# Reading a nanobody loop against the toxin RelG

The target is the toxin RelG from *Flavisolibacter ginsenosidimutans*, possibly one domain of it. RelG toxins belong to bacterial toxin–antitoxin systems. The binder is a nanobody of 126 residues, and residues are numbered sequentially along each chain shown.

Target sequence: MYKVFVSEKVENEVKKIPIQYAKKIVEKINLLSENPRPYGNNKLSGFDNLYRIRVGIYRIIYTIEDEILTVEVVKVDHRNSAYK

Starting binder sequence: QVQLVESGGGLVQAGGSLRLSCAASGRTSSINAMGWFRQAQGKEREFVATIDWSGGSTYYTNSVKGRFTISRDDATNTVYLQMNSLKPEDTAIYYCAASRIFSLLLGKYAGAYNYWGQGTQVTVSS

In silico complex, binder last:
Amino acid sequence: MYKVFVSEKVENEVKKIPIQYAKKIVEKINLLSENPRPYGNNKLSGFDNLYRIRVGIYRIIYTIEDEILTVEVVKVDHRNSAYK
Amino acid sequence: QVQLVESGGGLVQAGGSLRLSCAASGRTSSINAMGWFRQAQGKEREFVATIDWSGGSTYYTNSVKGRFTISRDDATNTVYLQMNSLKPEDTAIYYCAASRIFSLLLGKYAGAYNYWGQGTQVTVSS
């Protein structure tokens, strides 16, 4: 099992999202504690240890540190905006 | 891998008080937050209160602020909900929940919780 950390920045990002999507995003974040590399994950090229999963029109950007069984969620935003 | 057992529910007159308890057992080292939700007949389950394990910070839904207090006892892995000034609209099944996520504000979403108790009935009558 992985520990999943969610920063105040990310908490505030989720707060701005309509509640029906926010519920799904929180469910997906929670599931990273059981499997940090779920089906549909992508490791982002050009970044060390940065991963993405999608939830509808949103995406969750996070890191995985397997040696200490830790996930850190670093961003939640629209799919088309985070790396432009 | 974590079992949660609620107790302390019952029938109480409006204006009265109850204290709910939730004892956690099993792999409790994986718990990073615990909270209370409630479900009235015919309604969706709603958030009541949460407490963060690392810093002890608390967060409440607006309708219970000033009346309900969530607290914890690290020695016994037990969370309490002190409910004062109870109203008929507080009548519900109260569920204890535990989360592996380190986040206070996301704790208002039921989807943040990995483990759930069976619930304890609270009935507030006039």
């Amino acid at each position: 099992m992985y520990k999943v950390f969610v920063s105040e920045k990310v908490e505030n990002e989720v707060k701005k999202i309509p509640i029906q999507y926010a519920k799904k995003i929180v469910e997906k974040i929670n599931l990273l504690s059981e499997n940090p590399r779920p089906y549909g994950n992508n490791k982002l090229s050009g970044f060390d240890n940065l991963y993405r999963i999608r939830v509808g029109i949103y995406r969750i950007i996070y890191t995985i540190e397997d040696e200490i069984l830790t996930v850190e969620v670093v961003k939640v935003d629209h799919r088309n905006s985070a790396y432009k | 891998q974590v079992q949660l057992v609620e107790s302390g529910g019952g029938l109480v007159q409006a204006g009265g008080s109850l204290r709910l308890s939730c004892a956690a057992s099993g792999r409790t080292s994986s718990i990073n937050a615990m909270g209370w939700f409630r479900q009235a007949q015919g309604k969706e389950r709603e958030f009541v209160a949460t407490i963060d394990w690392s810093g002890g910070s608390t967060y409440y839904t607006n309708s219970v602020k000033g009346r309900f207090t969530i607290s914890r006892d690290d020695a016994t892995n037990t969370v309490y909900l002190q409910m004062n000034s109870l109203k008929p609209e507080d009548t519900a099944i109260y569920y204890c929940a535990a989360s592996r996520i380190f986040s206070l504000l996301l704790g208002k979403y039921a989807g943040a919780y990995n483990y759930w108790g069976q619930g304890t009935q609270v009935t507030v009558s006039s």

The site on the target combines a strand, Lys3 to Val6, with helical residues between Glu11 and Glu34, and the chain's first two residues lie beside them. Valines and isoleucines make it greasy in the middle, while Glu11, Glu34 and several lysines bring charge.

The binder meets it mostly through its third loop, CDR3, where every mutation below falls. Each variant starts from the current lead and replaces it only if predicted to bind more tightly. All structures and binding changes here are a computer model's predictions; none has been observed in an experiment.

## Arginine 100 to threonine, phenylalanine 102 to glycine

The binder's Arg100 packs on the target's Met1 and Ser33, hydrogen-bonds to Ser33 and forms a salt bridge with Glu34. Its Phe102 packs on target Lys3 and Phe5 and pairs backbone to backbone with Val4 and Val6. What happens when both side chains shrink?

Result: the variant is predicted to bind more weakly, so the starting design remains the current lead. Thr100 and Gly102 make only glancing contacts, and the salt bridge is gone. Threonine has no charge to offer Glu34, a likely part of the loss.

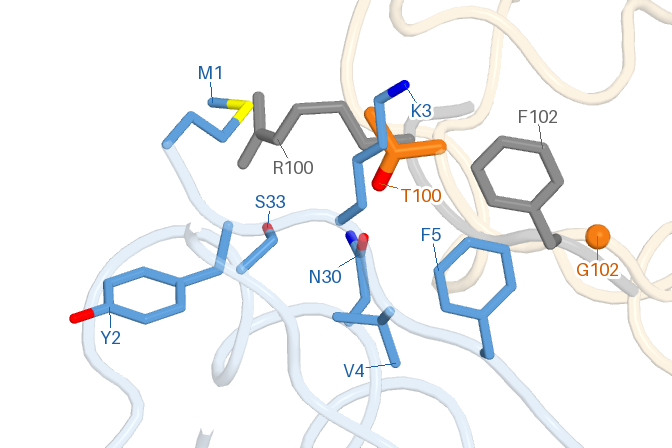
Arginine 100 to threonine and phenylalanine 102 to glycine, near target Met1, Lys3, Val4, Phe5 and Ser33; old side chains are gray, new ones orange and the target's residues blue. Here and below, any dashes link polar atoms that lie close in one sampled model; some don't hold up in repeat predictions, and the text doesn't count them.

## Phenylalanine 102 to methionine, leucine 104 to aspartate

Binder Leu104 gives a backbone hydrogen bond to the target's Glu11, and Phe102 packs as before. Can methionine replace the ring while aspartate sits near Glu11?

Result: these mutations are predicted to impair binding, and the lead stands. The model offers no reliable placement, so new contacts can't be read. Aspartate and Glu11 are both negative, so repulsion may contribute.

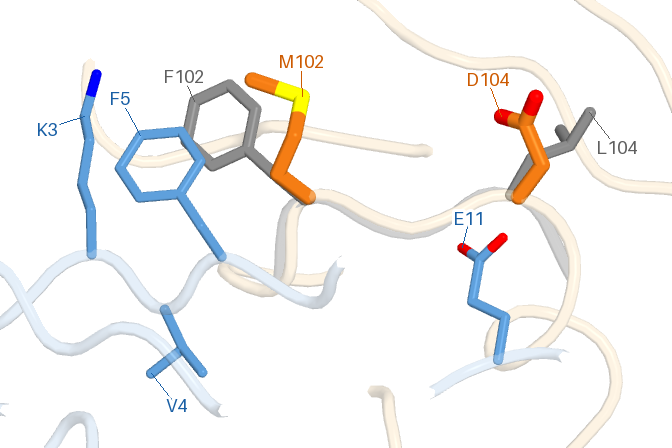
Phenylalanine 102 to methionine and leucine 104 to aspartate, near target Lys3, Val4, Phe5 and Glu11.

## Arginine 100 to isoleucine, asparagine 114 to tyrosine

Arg100 holds its salt bridge with target Glu34, and binder Asn114 hydrogen-bonds to target Asn30. Would greasier side chains serve as well at these two positions?

Result: the pair is predicted to be damaging, and the lead is unchanged. The variant's pose is too uncertain to describe. Isoleucine cannot pair with Glu34's charge, which probably matters.

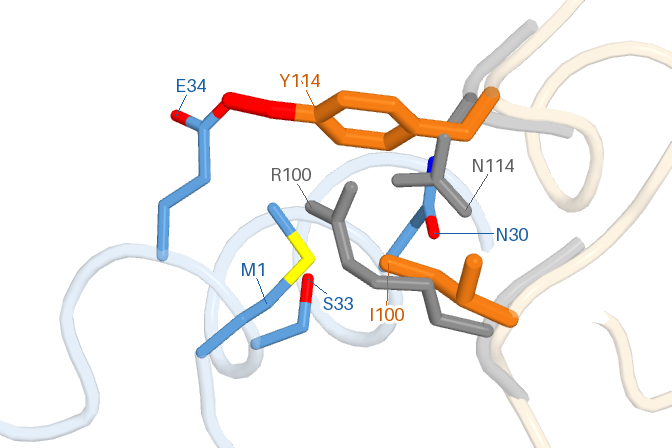
Arginine 100 to isoleucine and asparagine 114 to tyrosine, near target Met1, Asn30, Ser33 and Glu34.

## Serine 103 to asparagine, leucine 106 to glutamine

Binder Ser103 packs on target Val6 and hydrogen-bonds to Glu11. Leu106 packs among the target's Val6, Val14 and Val26. How does this greasy patch receive a polar glutamine?

Result: binding is predicted to be strongly impaired, so nothing is carried forward. No dependable contacts emerge for either new residue. Glutamine's polarity likely suits the valines poorly, though asparagine may share the blame.

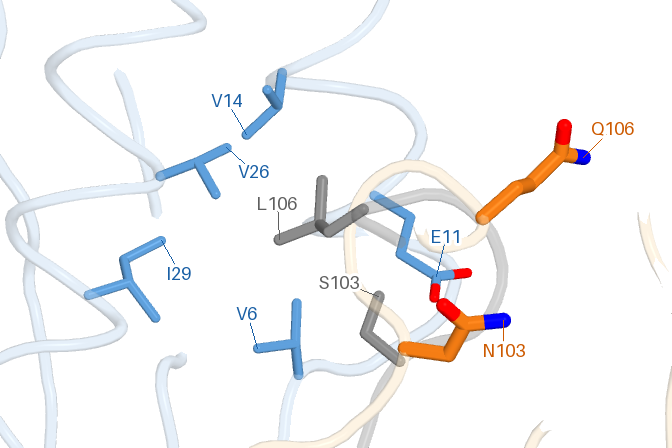
Leucine 106 to glutamine and serine 103 to asparagine, laid onto the earlier design's pose, near target Val6, Glu11, Val14 and Val26.

## Arginine 100 to isoleucine, leucine 104 to alanine, leucine 106 to glutamine, alanine 112 to histidine

Arg100, Leu104 and Leu106 make the contacts already described, while binder Ala112 only grazes target Val26 and Asn30. Can the loop absorb four mutations at once?

Result: the variant is predicted to bind much more weakly, and the lead is kept. Its modelled position can't be trusted. Losing the charge at 100 and the greasy side chain at 106 are plausible causes, but the four effects can't be separated.

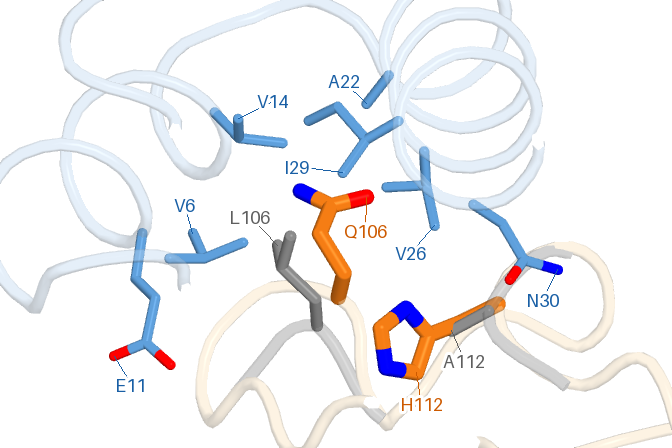
Leucine 106 to glutamine and alanine 112 to histidine, laid onto the earlier design's pose, near target Val6, Val14, Val26 and Asn30.

## Arginine 100 to isoleucine, serine 103 to proline

Both old side chains are polar: Arg100 faces target Ser33 and Glu34, and Ser103 sits by Val6 and Glu11. What if both become nonpolar?

Result: this is predicted to be severely damaging, and the lead holds its place. The model settles on no clear interface. Neither new side chain can form a hydrogen bond, a likely handicap beside Glu11 and Glu34.

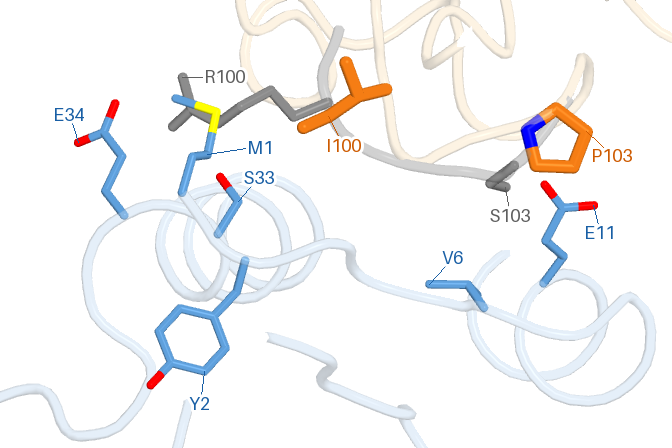
Arginine 100 to isoleucine and serine 103 to proline, near target Met1, Val6, Glu11, Ser33 and Glu34.

## Isoleucine 101 to valine, leucine 104 to phenylalanine, leucine 106 to phenylalanine, glycine 111 to aspartate

Binder Ile101 packs on target Ile29 and Asn30, and Gly111 gives a backbone hydrogen bond to Asn30. Leu104 and Leu106 are as before. Is a bigger greasy side chain a better one here?

Result: binding is predicted to be impaired, and the lead remains. The new contacts are unresolved. Phenylalanine is bulkier than leucine and may crowd the valines around position 106, but no single mutation can be blamed.

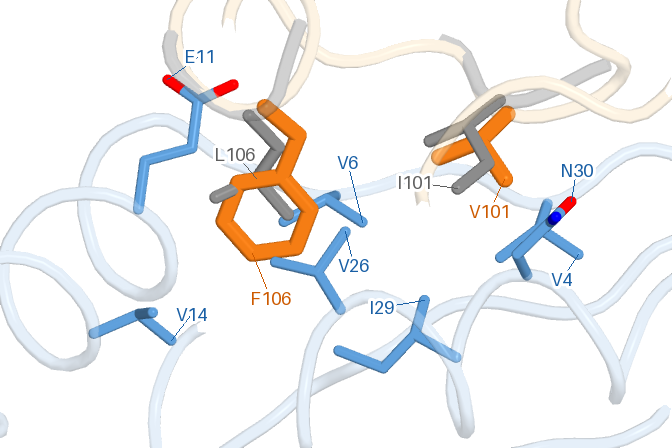
Leucine 106 to phenylalanine and isoleucine 101 to valine, near target Val6, Val14, Val26, Ile29 and Asn30.

## Glycine 111 to phenylalanine, alanine 112 to isoleucine

These neighbours are small. Gly111 bonds through its backbone to target Asn30, and Ala112 lightly touches Val26 and Asn30. Is there space for large side chains?

Result: the variant is predicted to bind far more weakly and is dropped. No believable arrangement comes out of the model. Crowding by the added bulk is a reasonable guess.

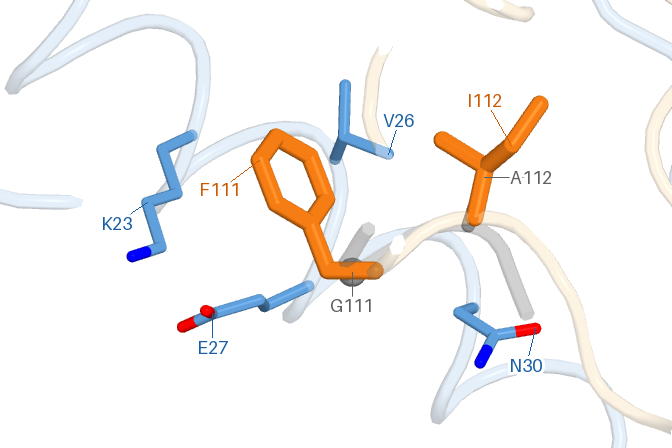
Glycine 111 to phenylalanine and alanine 112 to isoleucine, near target Lys23, Val26, Glu27 and Asn30.

## Serine 103 to methionine, tyrosine 109 to arginine

Ser103 keeps its place by target Val6 and Glu11. Binder Tyr109 packs on target Ala22, Lys23 and Val26. What does a positive charge do there?

Result: these mutations are predicted to impair binding greatly, and the lead survives. Where the new side chains go is unclear. Arginine near Lys23 sets like charges together, which may hurt.

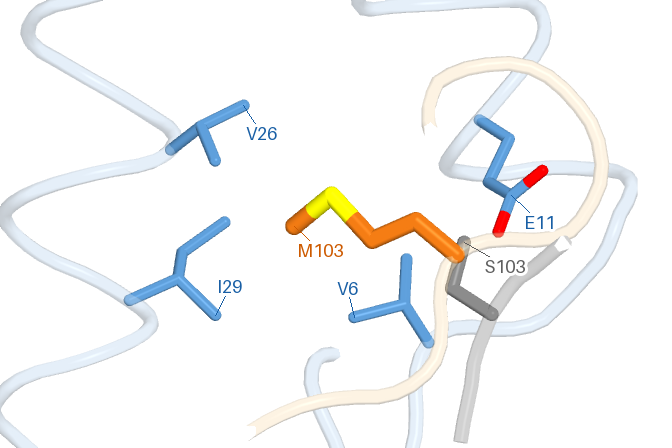
Serine 103 to methionine, near target Val6, Glu11, Val26 and Ile29.

## Leucine 106 to isoleucine, tyrosine 109 to histidine

Leu106 packs among the three target valines, and Tyr109 covers Ala22, Lys23 and Val26. Are close relatives good enough?

Result: the pair is predicted to be highly damaging, so the lead is retained. The model can't place the variant with confidence. Histidine is smaller and more polar than tyrosine, so it probably covers this patch less well.

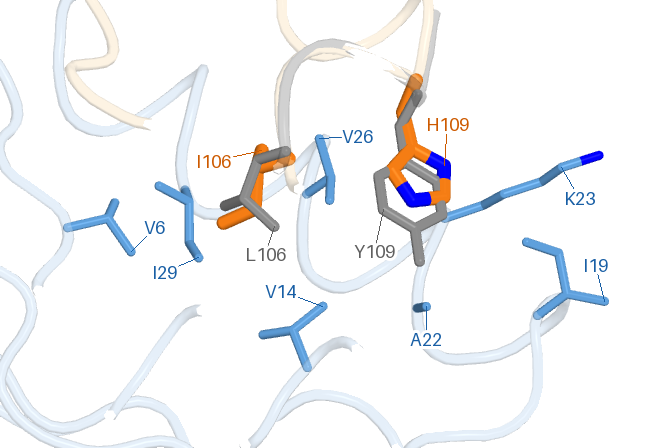
Leucine 106 to isoleucine and tyrosine 109 to histidine, near target Val14, Ala22, Lys23 and Val26.

## Glycine 111 to proline

Now a single mutation. Gly111 has no side chain, only its backbone hydrogen bond to target Asn30. What might proline bring?

Result: proline is predicted to be advantageous, and this variant becomes the current lead. Pro111 packs on target Lys23 and Glu27 and keeps the bond to Asn30, while Tyr109 gives up its packing on Lys23. The added nonpolar surface likely helps.

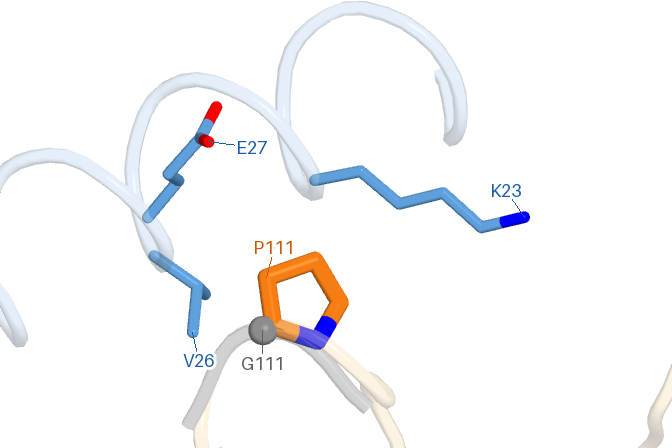
Glycine 111 to proline, near target Lys23, Val26 and Glu27.

## Asparagine 114 to glutamine

Asn114 hydrogen-bonds to target Asn30. Does the same chemistry on a longer side chain do better?

Result: glutamine is predicted to bind more weakly, leaving the proline variant in the lead. Yet Gln114 keeps the hydrogen bond and also packs on Asn30. The contacts therefore don't explain the loss.

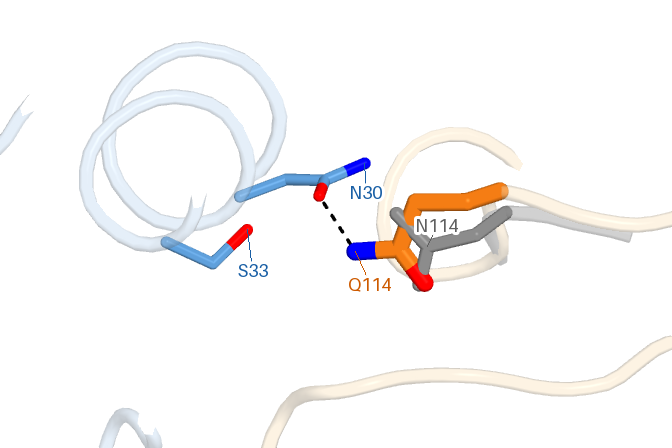
Asparagine 114 to glutamine, near target Asn30 and Ser33.

## Serine 103 to arginine, tyrosine 109 to tryptophan

Ser103 still bonds to target Glu11, and Tyr109 now packs on target Val14, Ala22 and Val26. Could opposite charge at one position and a larger ring at the other help?

Result: binding is predicted to suffer heavily, and the lead is unmoved. The pose is unreliable. Tryptophan may simply be too large, and arginine's attraction to Glu11 evidently isn't enough to compensate in the model.

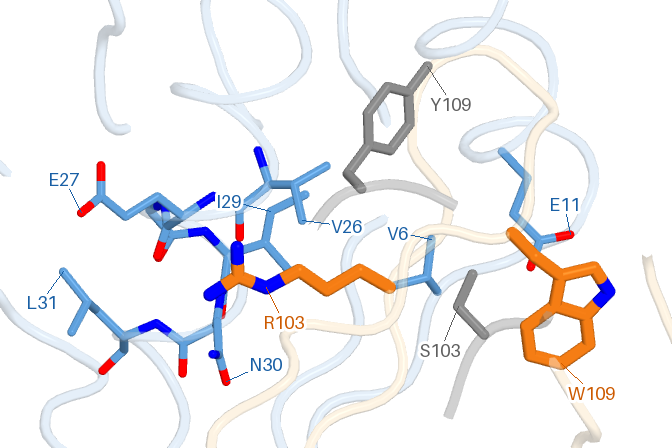
Tyrosine 109 to tryptophan and serine 103 to arginine, laid onto the earlier design's pose, near target Val6, Glu11, Val26 and Asn30.

## Phenylalanine 102 to glycine, leucine 106 to lysine, alanine 112 to leucine, tyrosine 113 to valine

Phe102 packs on target Lys3 and Phe5, and Leu106 on Val6, Glu11, Val14 and Val26. Ala112 and Tyr113 only skim the target. Will lysine settle among valines?

Result: the set is predicted to be very damaging and is discarded. The model gives no usable contacts. A charged side chain at the greasy patch is a likely problem, though three other mutations accompany it.

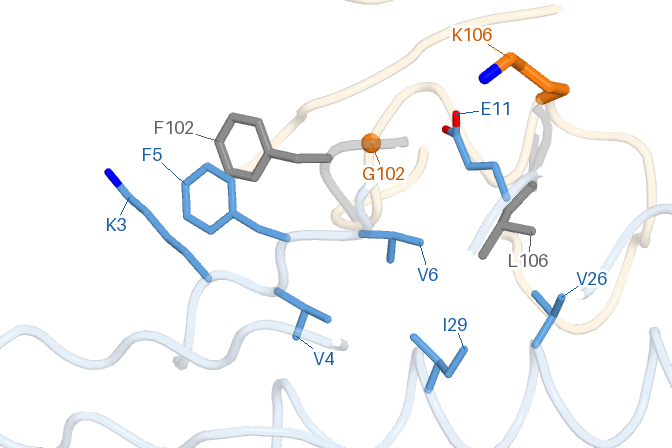
Leucine 106 to lysine and phenylalanine 102 to glycine, laid onto the earlier design's pose, near target Phe5, Val6, Glu11 and Val26.

## Phenylalanine 102 to tyrosine, leucine 105 to isoleucine, glycine 107 to leucine, alanine 110 to glutamate

Phe102 keeps its strand pairing, and Leu105 both packs on target Glu11 and bonds to it through its backbone. Gly107 and Ala110 have no steady target contact. What can such a mixture do?

Result: the variant is predicted to improve binding and becomes the current lead. Tyr102 keeps its bonds to target Val4 and Val6 and its packing on Phe5. Ile105 loses its backbone bond but packs on Lys15 as well as Glu11. Arg100 gains a backbone bond with Val4, and Ala112 one to Asn30. Leu107 and Glu110 still touch nothing steadily. The new contacts may help, but credit can't be divided.

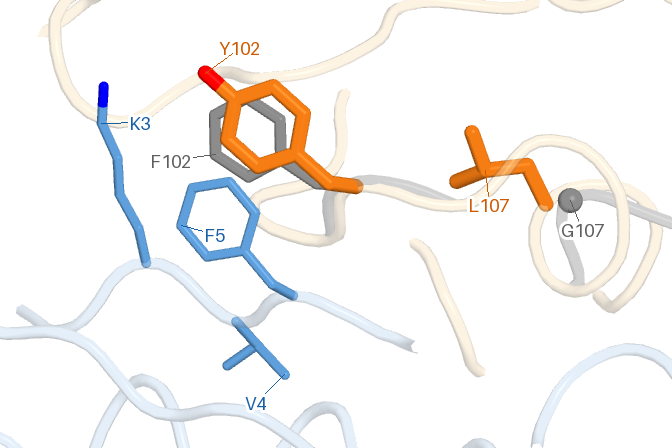
Phenylalanine 102 to tyrosine and glycine 107 to leucine, near target Lys3, Val4 and Phe5.

## Serine 103 to histidine, asparagine 114 to threonine

Ser103 packs on target Val6 and Glu11 and hydrogen-bonds to Glu11, and Asn114 bonds to Asn30. Does either place accept a substitute?

Result: binding is predicted to weaken sharply, and the lead stays put. Thr114 keeps its hydrogen bond, but His103 merely brushes Val6 and Glu11. Strand bonds from Arg100 to Val4 and from Tyr102 to Val6 also vanish. Histidine's larger size may disturb this tight spot.

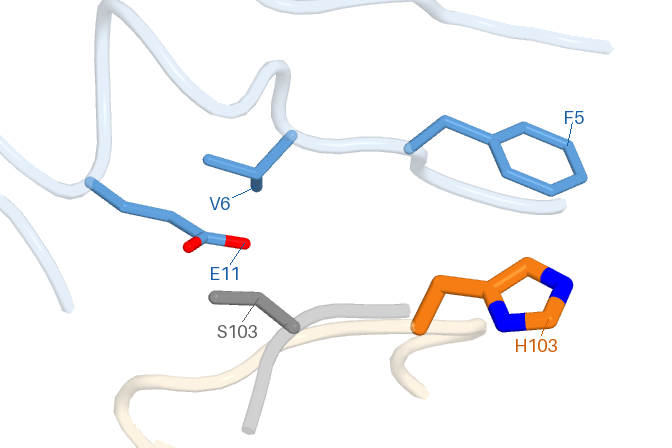
Serine 103 to histidine, near target Phe5, Val6 and Glu11.

## Arginine 100 to isoleucine, tyrosine 102 to aspartate, serine 103 to asparagine, leucine 106 to valine

All four old residues make substantial contacts: Arg100 with target Glu34, Tyr102 with the strand, Ser103 with Glu11 and Leu106 with the valines. How much can change together?

Result: the variant is predicted to be profoundly damaging, and the lead is preserved. No firm pose is available. The lost positive charge opposite Glu34 is one probable cause among several.

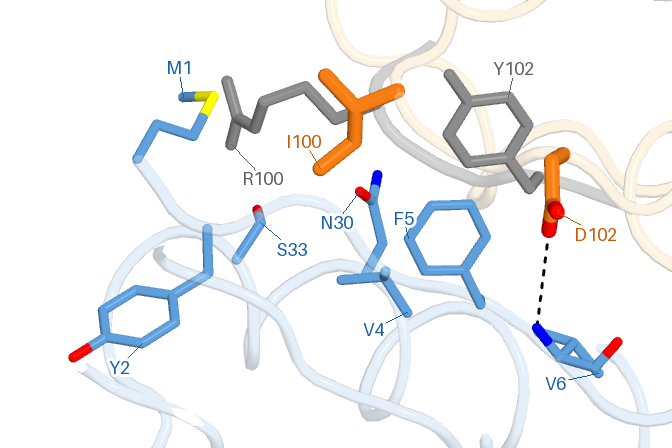
Arginine 100 to isoleucine and tyrosine 102 to aspartate, near target Met1, Val4, Phe5, Val6 and Ser33.

## Tyrosine 102 to serine, isoleucine 105 to valine

Tyr102 pairs with target Val4 and Val6 and packs on Phe5, while Ile105 packs on Glu11 and Lys15. What if both are trimmed?

Result: this variant is predicted to bind far more tightly and takes the lead. Ser102 keeps the bond with Val4 and the packing on Phe5 but loses the bond with Val6. Val105 keeps both its contacts. Nearby, Ile101 now packs on Val4, Leu106 on Ile29 and Tyr109 on Ile19. Smaller side chains may let these neighbours settle closer, though the two mutations aren't separated.

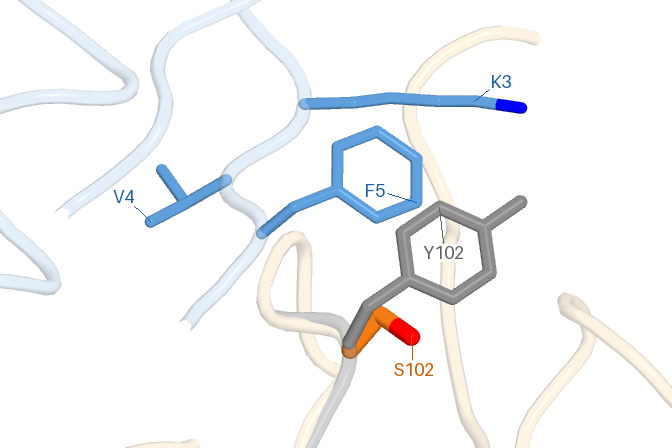
Tyrosine 102 to serine, near target Lys3, Val4 and Phe5.

## The design that finishes in front

That last variant is the overall best, predicted to bind far more tightly than the start. It carries Ser102, Val105, Leu107, Glu110 and Pro111.

Final binder sequence: QVQLVESGGGLVQAGGSLRLSCAASGRTSSINAMGWFRQAQGKEREFVATIDWSGGSTYYTNSVKGRFTISRDDATNTVYLQMNSLKPEDTAIYYCAASRISSLVLLKYEPAYNYWGQGTQVTVSS

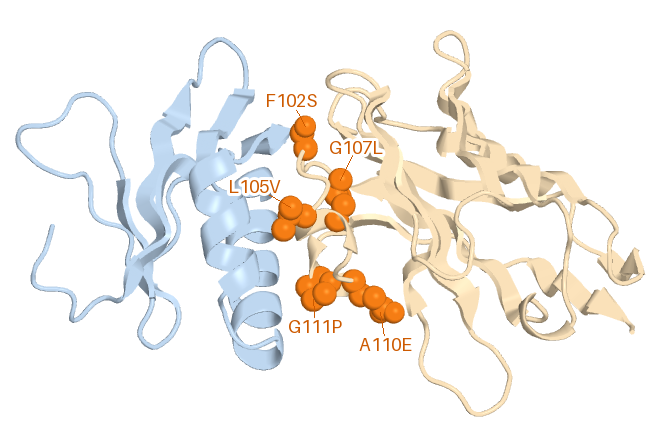
The whole final complex, with the target pale blue, the binder pale orange and the side chains that differ from the start as orange spheres.

## What this target wants from a binder

The predictions favor a positive side chain at binder position 100, facing target Glu34, and a small, hydrogen-bonding serine at 103, beside Glu11. They favor leucine at 106, among the target's valines, and tyrosine at 109, over the helical surface near Val26. Every replacement tried at these four positions fares worse, but always alongside other mutations, so each lesson is suggestive.

Two lessons rest on single mutations: proline is favored over glycine at 111, and asparagine over glutamine at 114. At 102, both tyrosine and serine appear in improved variants, so an aromatic ring isn't essential; the backbone bond with Val4 persists in both. At 105, a compact greasy side chain such as valine looks suitable.

What should a designer avoid? The predictions speak against losing the charge at 100, putting polar or charged side chains at 106, and placing bulk at 103 or 112. Whether any of this holds in a real complex remains to be tested.